Reading a minibinder's interface with an AsnC/Lrp ligand-binding domain

The surface this binder covers runs from the side of a helix, where charged and hydrophobic residues mingle, across neighboring strands to an aromatic side chain. That surface belongs to an AsnC/Lrp transcription regulator ligand-binding domain-containing protein from the TACK group of archaea. All structures and binding outcomes here are computational predictions, and none has been measured experimentally.

Target sequence: MTMKVYLGLFCKVGTPRKVLKALLNLNIPRGDIFLLFGTIDILIEFEKLKNLDEFIEKWFKPITMIGADEGLIVETLTLIVGQEGPSYAEIPFALIFVNTKPSAFEDVRRSVLAIPEVLSADHVFGPYDIVCHVRARDRVDLERVLLSIQTSGSDIQRTLTCIVKEVY

Starting binder, 71 residues: MRLDLERALRVRLDEARRSPDPFMIDLLESIIAAFAANLPLYPDLSAEVIRDASRILRRVRRRRRRARARR

This is the structural model for those sequences.
Amino acid sequence: MTMKVYLGLFCKVGTPRKVLKALLNLNIPRGDIFLLFGTIDILIEFEKLKNLDEFIEKWFKPITMIGADEGLIVETLTLIVGQEGPSYAEIPFALIFVNTKPSAFEDVRRSVLAIPEVLSADHVFGPYDIVCHVRARDRVDLERVLLSIQTSGSDIQRTLTCIVKEVY
Amino acid sequence: MRLDLERALRVRLDEARRSPDPFMIDLLESIIAAFAANLPLYPDLSAEVIRDASRILRRVRRRRRRARARR
Repeated sequence: MTMKVYLGLFCKVGTPRKVLKALLNLNIPRGDIFLLFGTIDILIEFEKLKNLDEFIEKWFKPITMIGADEGLIVETLTLIVGQEGPSYAEIPFALIFVNTKPSAFEDVRRSVLAIPEVLSADHVFGPYDIVCHVRARDRVDLERVLLSIQTSGSDIQRTLTCIVKEVY
Repeated sequence: MRLDLERALRVRLDEARRSPDPFMIDLLESIIAAFAANLPLYPDLSAEVIRDASRILRRVRRRRRRARARR
């Protein structure tokens, strides 16, 4: 059994690209680092982890030390994947983090996966319940996609939308 | 064999107790909360372990004087 984890970084104002530069000096697999517009500055996908210890020692600890003397990383967010969504082969326009009531996450996840613009949706454990990967043509189209997600299940409590700037 | 998650959690809680690091404390709190909400999906962890872990983290946070901590 392998484990998947999302690590979100909240960076000091003006510093996300400085943190990104340091991240690129680590041996993180390519295509797993998302530079975002939104509340979360950087999101990293860690796949095929052997266990929690590997995530913590190999990745979490070294990453949280980046720029520690300057306070470059202000806060982190960790989401442990419970159920992965389908694979897809494009760069998503946005990542949408969704909170649901506990009893509703399976129904909501199934409903959002039925939306054509939703490329994938992982069930996760942490401050959010679902991570949606979405396509959109532009910000106006993204607003339509977000509305479709928000109305797909009666028990969506909150959403956080981060537009994907670049993928590394 | 069924000790992987429980052992890892206990080791990290002990580490946090000895040398508190705010990022590690927040990570452990998030993991514990997630597991508590979904215990049937994590057969390697018991409710007792989760309760003990929560109690330990509350003590560690009190010692650090959670002045501006987020939930």

Each variant is made from the baseline, the best design so far, and compared with it. All mutations are in the binder, and target residues are identified as such.

Q: What happens with E15L in helix 1 and F23V in helix 2?

A: The calculation strongly disfavors the pair. Binder E15 forms a salt bridge with target K61, while F23 lies against target F60, T64 and the stretch from I73 to T76. Leucine has no charge and valine has much less reach. The variant cannot be placed reliably, and either loss could be responsible.

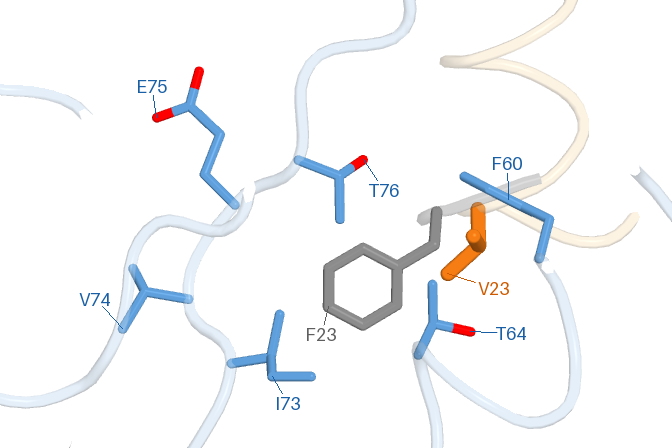
F23V near target F60, T64 and I73 to T76, with the old side chain gray, the new one orange and target residues blue. Here and below, any dashes link polar atoms that lie close in one sampled model; some don't hold up in repeat predictions, and the text doesn't count them.

Q: How do R12Y in helix 1 and P22R in helix 2 fare together?

A: They are predicted to improve binding and enter the baseline. Binder R12 pairs with target D53 and E57 but sits near the like charge of target K61. Tyrosine removes that repulsion, rests against target D53 and I56, and hydrogen-bonds to E57. Binder R22 adds a hydrogen bond to the backbone of target V74, where proline made no lasting contact. Either mutation may contribute.

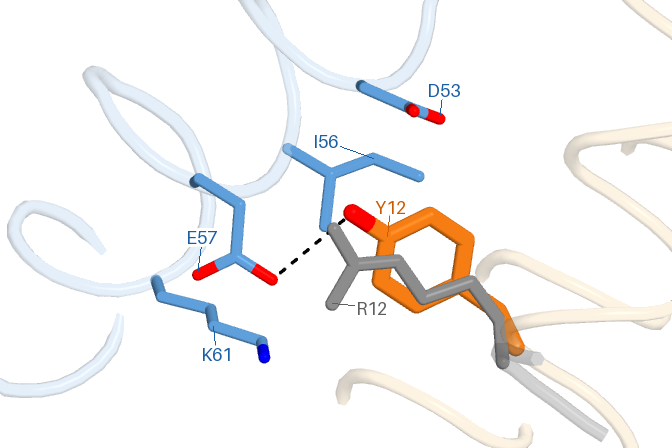
R12Y beside target D53, I56, E57 and K61.

Q: What does R7I in helix 1 do?

A: Computed binding goes down. Binder R7 forms a salt bridge with target D53, whereas isoleucine finds no regular partner. Binder Y12 gains a hydrogen bond to D53 and packing shifts elsewhere, but this apparently does not make up for the lost charge pair.

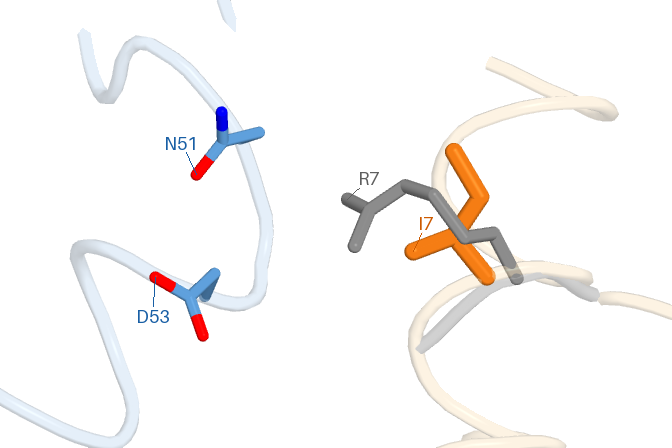
R7I with target N51 and D53.

Q: What about F23H, L27E, S30R and L41Q, all in helix 2?

A: This variant ranks far lower. In the baseline, binder F23 and L27 share target F60, L27 also meets target I56 and T78, S30 only grazes the surface, and L41 contacts target F105. No dependable complex emerges. Polar groups probably suit these hydrophobic contacts poorly, though the mutations cannot be judged separately.

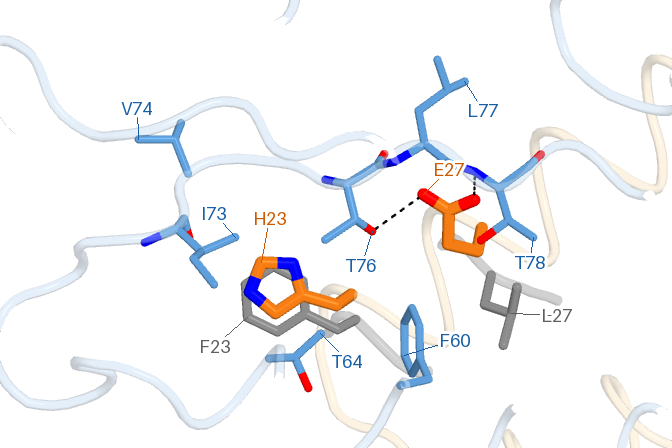
F23H and L27E among target F60, T64, I73, V74 and T76 to T78.

Q: What is the effect of M24F in helix 2?

A: The predicted effect is strongly negative. Binder M24 lies against target F60 and K61, and with phenylalanine the model finds no convincing placement. Both side chains are hydrophobic, so shape is the likely issue: flexible methionine may fit where a rigid ring cannot.

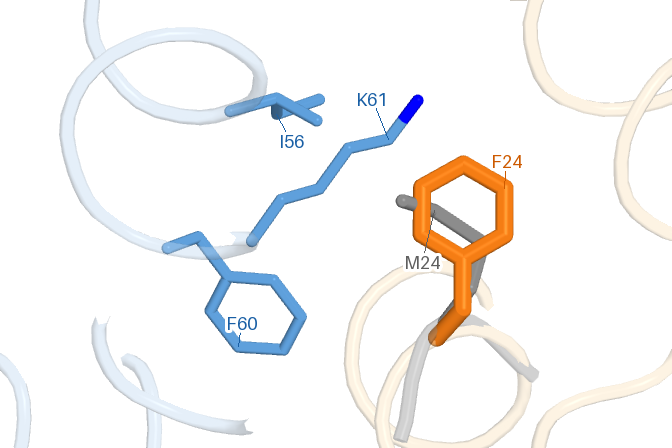
M24F next to target I56, F60 and K61.

Q: How does E15P in helix 1 fare alongside L41F in helix 2?

A: The variant ranks lower. The salt bridge from binder E15 to target K61 disappears, as does the contact of L41 with target F105, and neither replacement engages the target. Binder Y12 also stops resting on target D53. Proline may disturb helix 1, but its part is not isolated.

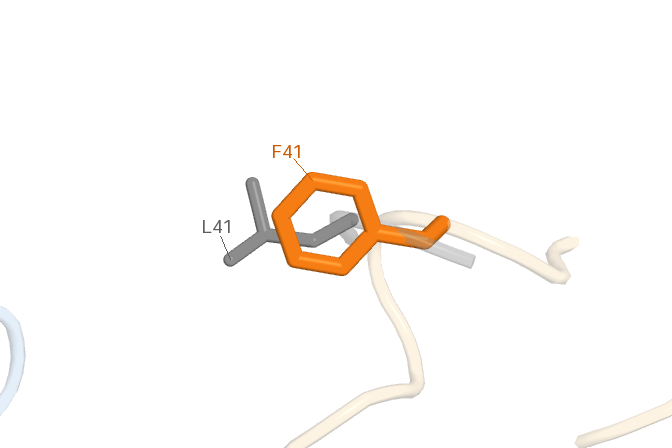
L41F, with the old binder laid onto the new pose and no target residue close enough to draw.

Q: What follows from M1P at the N terminus, Y12R in helix 1, and F23A and M24Q in helix 2?

A: Computed binding falls sharply. Binder M1 is marginal to the interface, but Y12 contacts target D53, I56 and E57, and both F23 and M24 touch target F60. The variant's position is uncertain. Losing two aromatic rings and a hydrophobic neighbor at once is a plausible cause.

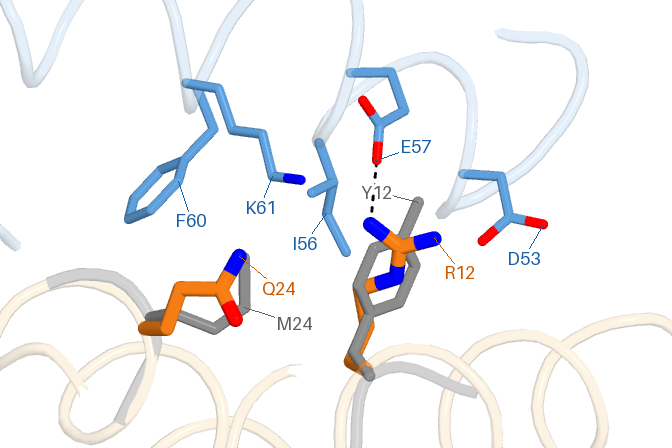
Y12R and M24Q near target D53, I56, E57, F60 and K61.

Q: What comes of E6M and V11R in helix 1, A34I in helix 2 and A47P in helix 3?

A: The calculation favors this set, and all four are carried forward. Binder V11 had no regular partner, while R11 forms salt bridges with target D53 and E57. Binder I34 keeps alanine's contact with target F125 and extends to G126, although binder Y42 loses F125. Positions 6 and 47 stay off the interface. The added charge pairing and packing are the likeliest contributors, but neither is tested alone.

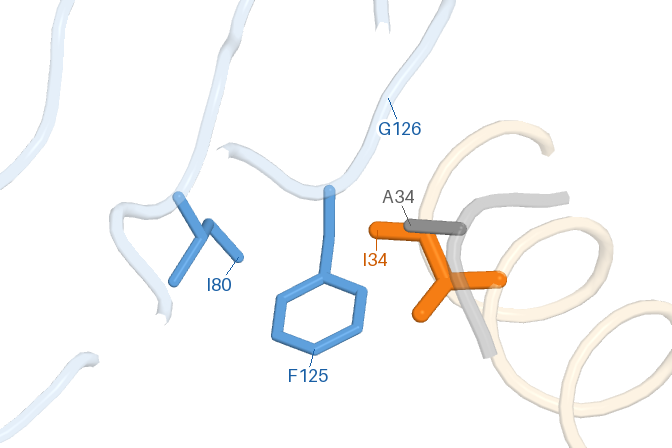
A34I beside target I80, F125 and G126.

Q: How do R22P, F23E, M24Q and I34A in helix 2 compare?

A: They are predicted to impair binding greatly, and the model cannot settle on a complex. Proline cannot donate R22's hydrogen bonds to the backbone of target I73 and V74, and alanine has less reach than I34 around target F125. P22 and A34 were both present in the starting binder, however, so suspicion falls more on the polar replacements for F23 and M24 against target F60.

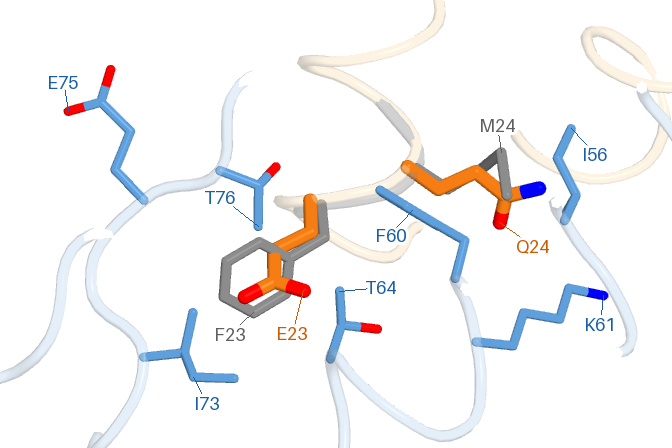
F23E and M24Q, with the variant laid onto the earlier pose, near target I56, F60, K61, T64, I73, E75 and T76.

Q: What do F23S and I31V in helix 2 bring?

A: The variant ranks much lower. Binder S23 still touches target F60 and T76 and hydrogen-bonds to T76, but gives up the ring's contacts with target T64, I73 and E75. Binder V31 meets target L52, which I31 only brushed. Binder R22 gains a salt bridge with target E75, while M1 and D4 lose contacts. The new polar bonds seem a poor exchange for broad aromatic packing, though I31V may share the cost.

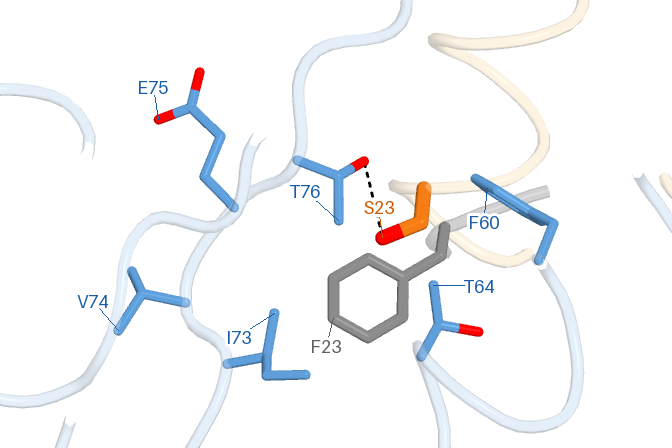
F23S with target F60, T64 and I73 to T76.

Q: What happens with L27A alone, in helix 2?

A: The predicted effect is large and negative. Binder L27 sits among target I56, F60 and T78, spanning helix and strand. With alanine, no reliable arrangement is found. A methyl group probably leaves this hydrophobic space unfilled, and here the result belongs to a single mutation.

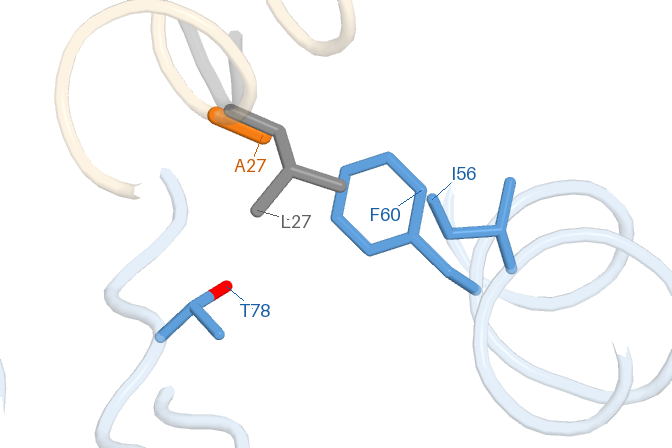
L27A among target I56, F60 and T78.

Q: How do R11A and E15R in helix 1 fare?

A: The calculation heavily disfavors them. Alanine cannot keep the salt bridges from binder R11 to target D53 and E57. Arginine at 15 would relieve repulsion from target E57 but bring a positive charge toward target K61, the partner of E15. With the placement unresolved, disrupted charge pairing is only an inference.

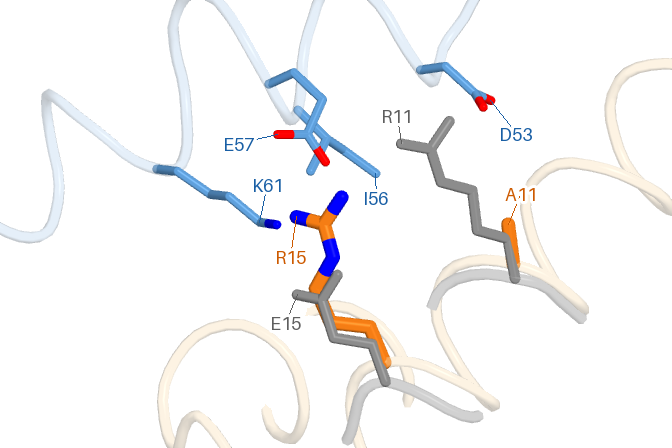
E15R and R11A, with the variant laid onto the earlier pose, beside target D53, I56, E57 and K61.

Q: What about R11V in helix 1, I34Y and N38E in helix 2, and S46A in the following loop?

A: Computed binding drops steeply, with no trustworthy complex to inspect. Valine cannot pair with target D53 and E57 as R11 does. Binder I34 and N38 both lie against target F125, where a bulky ring or a new charge may fit badly. Binder S46 has no regular target contact. The cause could lie at either end of the interface.

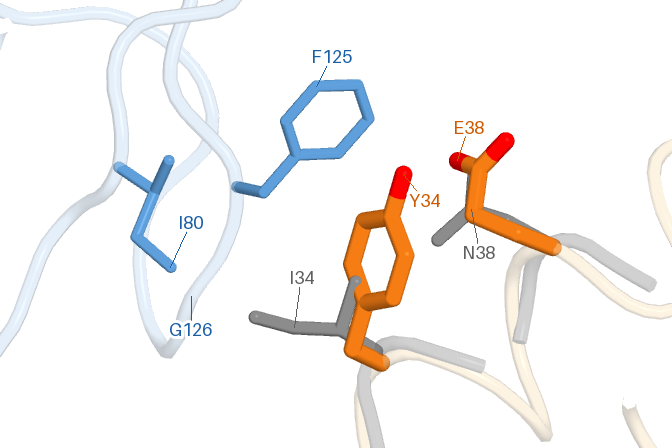
I34Y and N38E, with the variant laid onto the earlier pose, near target I80, F125 and G126.

Q: What does Y12R in helix 1 do on its own?

A: It ranks far lower. Binder Y12 lies against target D53, I56 and E57 and hydrogen-bonds to E57. Arginine forms salt bridges with both acids, but approaches positive target K61. Meanwhile binder R11 loses its bridge to E57, and D4 its hydrogen bond to the backbone of target L52. A neutral ring seems to suit this mixed patch better than an arginine that competes with its neighbor.

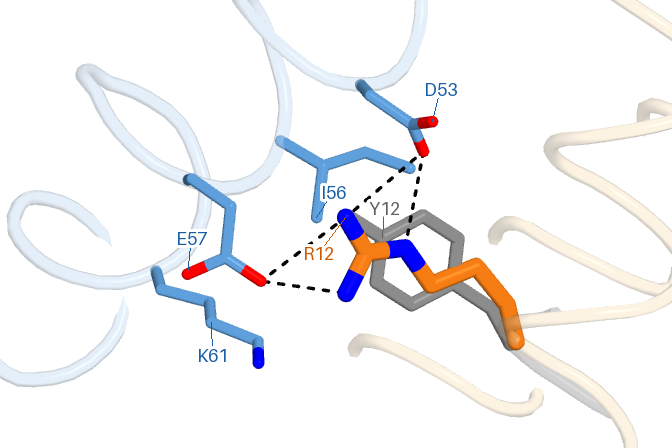
Y12R with target D53, I56, E57 and K61.

Q: What is the result of E15A in helix 1 with I31A in helix 2?

A: The pair is predicted to impair binding severely, and the binder's location becomes doubtful. Alanine cannot replace the salt bridge from E15 to target K61. Binder I31 makes only slight contact with target L52, but might also support the binder's own fold. The two effects remain entangled.

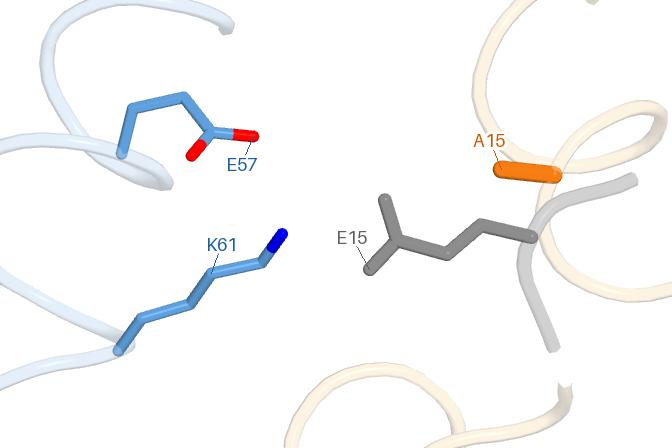
E15A, with the variant laid onto the earlier pose, near target E57 and K61.

Q: How does M1Q at the N terminus fare with R22F, F23G and L27F in helix 2?

A: The variant is strongly disfavored by the calculation. In the baseline, binder M1 contacts target I80 and F125, R22 bonds to the target backbone, and F23 and L27 flank target F60. No secure placement results. A ring at 27 evidently does not rescue this combination, and glycine at 23 may both empty the contact and loosen the helix.

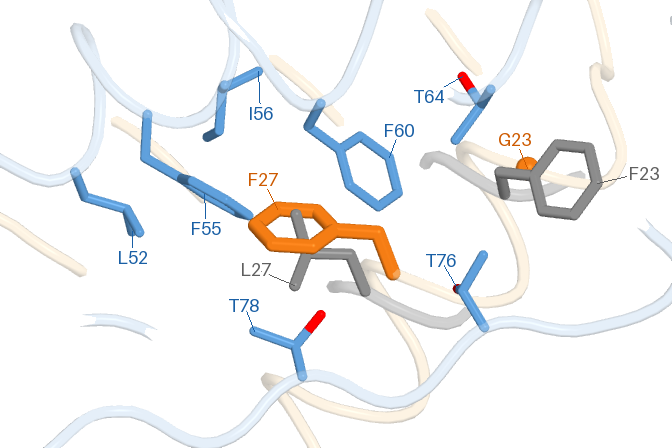
L27F and F23G among target L52, F55, I56, F60, T64, T76 and T78.

Q: What does R2F at the start of helix 1 do?

A: Computed binding goes up, and F2 joins the baseline. Binder R2 had no lasting contact, whereas phenylalanine settles against target F125. Binder L5 also gains contacts with target L52 and I80, while R22 loses its hydrogen bond to the backbone of target I73. Extra hydrophobic burial around F125 probably explains the gain.

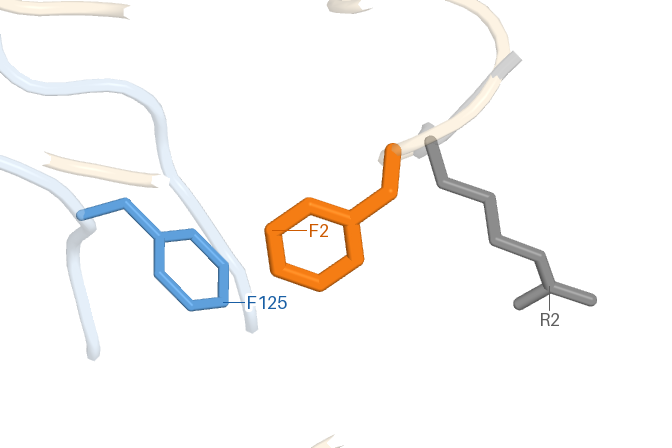
R2F beside target F125.

Q: What happens with R17E in helix 1 and R71Q at the C terminus?

A: The predicted effect is about neutral, and the baseline stays. Neither position engages the target before or after, which is consistent with their charges mattering little.

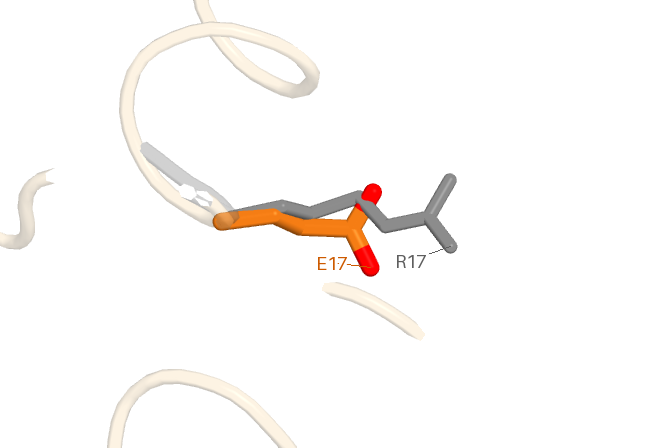
R17E, with no target residue close enough to draw.

The best design overall carries R2F, E6M, V11R, R12Y, P22R, A34I and A47P. It ranks far higher than the start, and its interface is modeled with confidence.

Final binder sequence: MFLDLMRALRRYLDEARRSPDRFMIDLLESIIAIFAANLPLYPDLSPEVIRDASRILRRVRRRRRRARARR

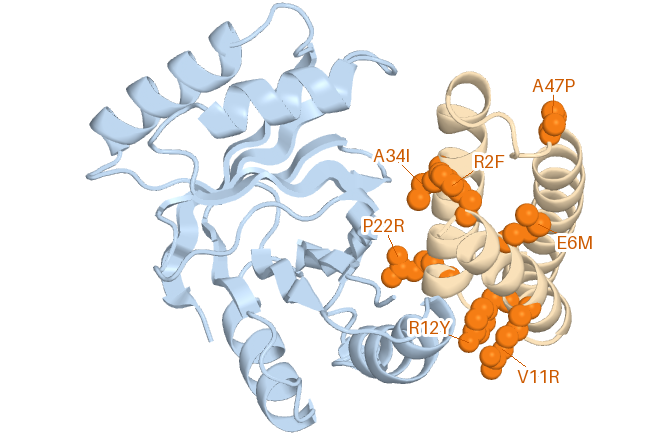
The final complex, with the target pale blue, the binder pale orange and side chains that differ from the start as orange spheres.

The predictions favor a hydrophobic center around target I56, F60 and T78, covered by leucine at binder position 27, methionine at 24 and phenylalanine at 23. Alanine at 27 and phenylalanine at 24 each carry a large predicted cost. Every variant that replaces F23 also ranks far lower, though always with other mutations present.

Along the target's charged helix, the calculations prefer tyrosine to arginine at binder position 12. The favored design also has R11 facing target D53 and E57, E15 facing target K61, and R22 bonding to the backbone of target V74, although these three are only changed in combinations. Keeping arginine at 7 is favored over isoleucine.

Around target F125, the predictions favor added hydrophobic contact, most clearly from binder F2, with I34 alongside. They argue against shrinking the central side chains or making them polar, swapping M24 for a rigid ring, and placing a second arginine next to R11 near target K61.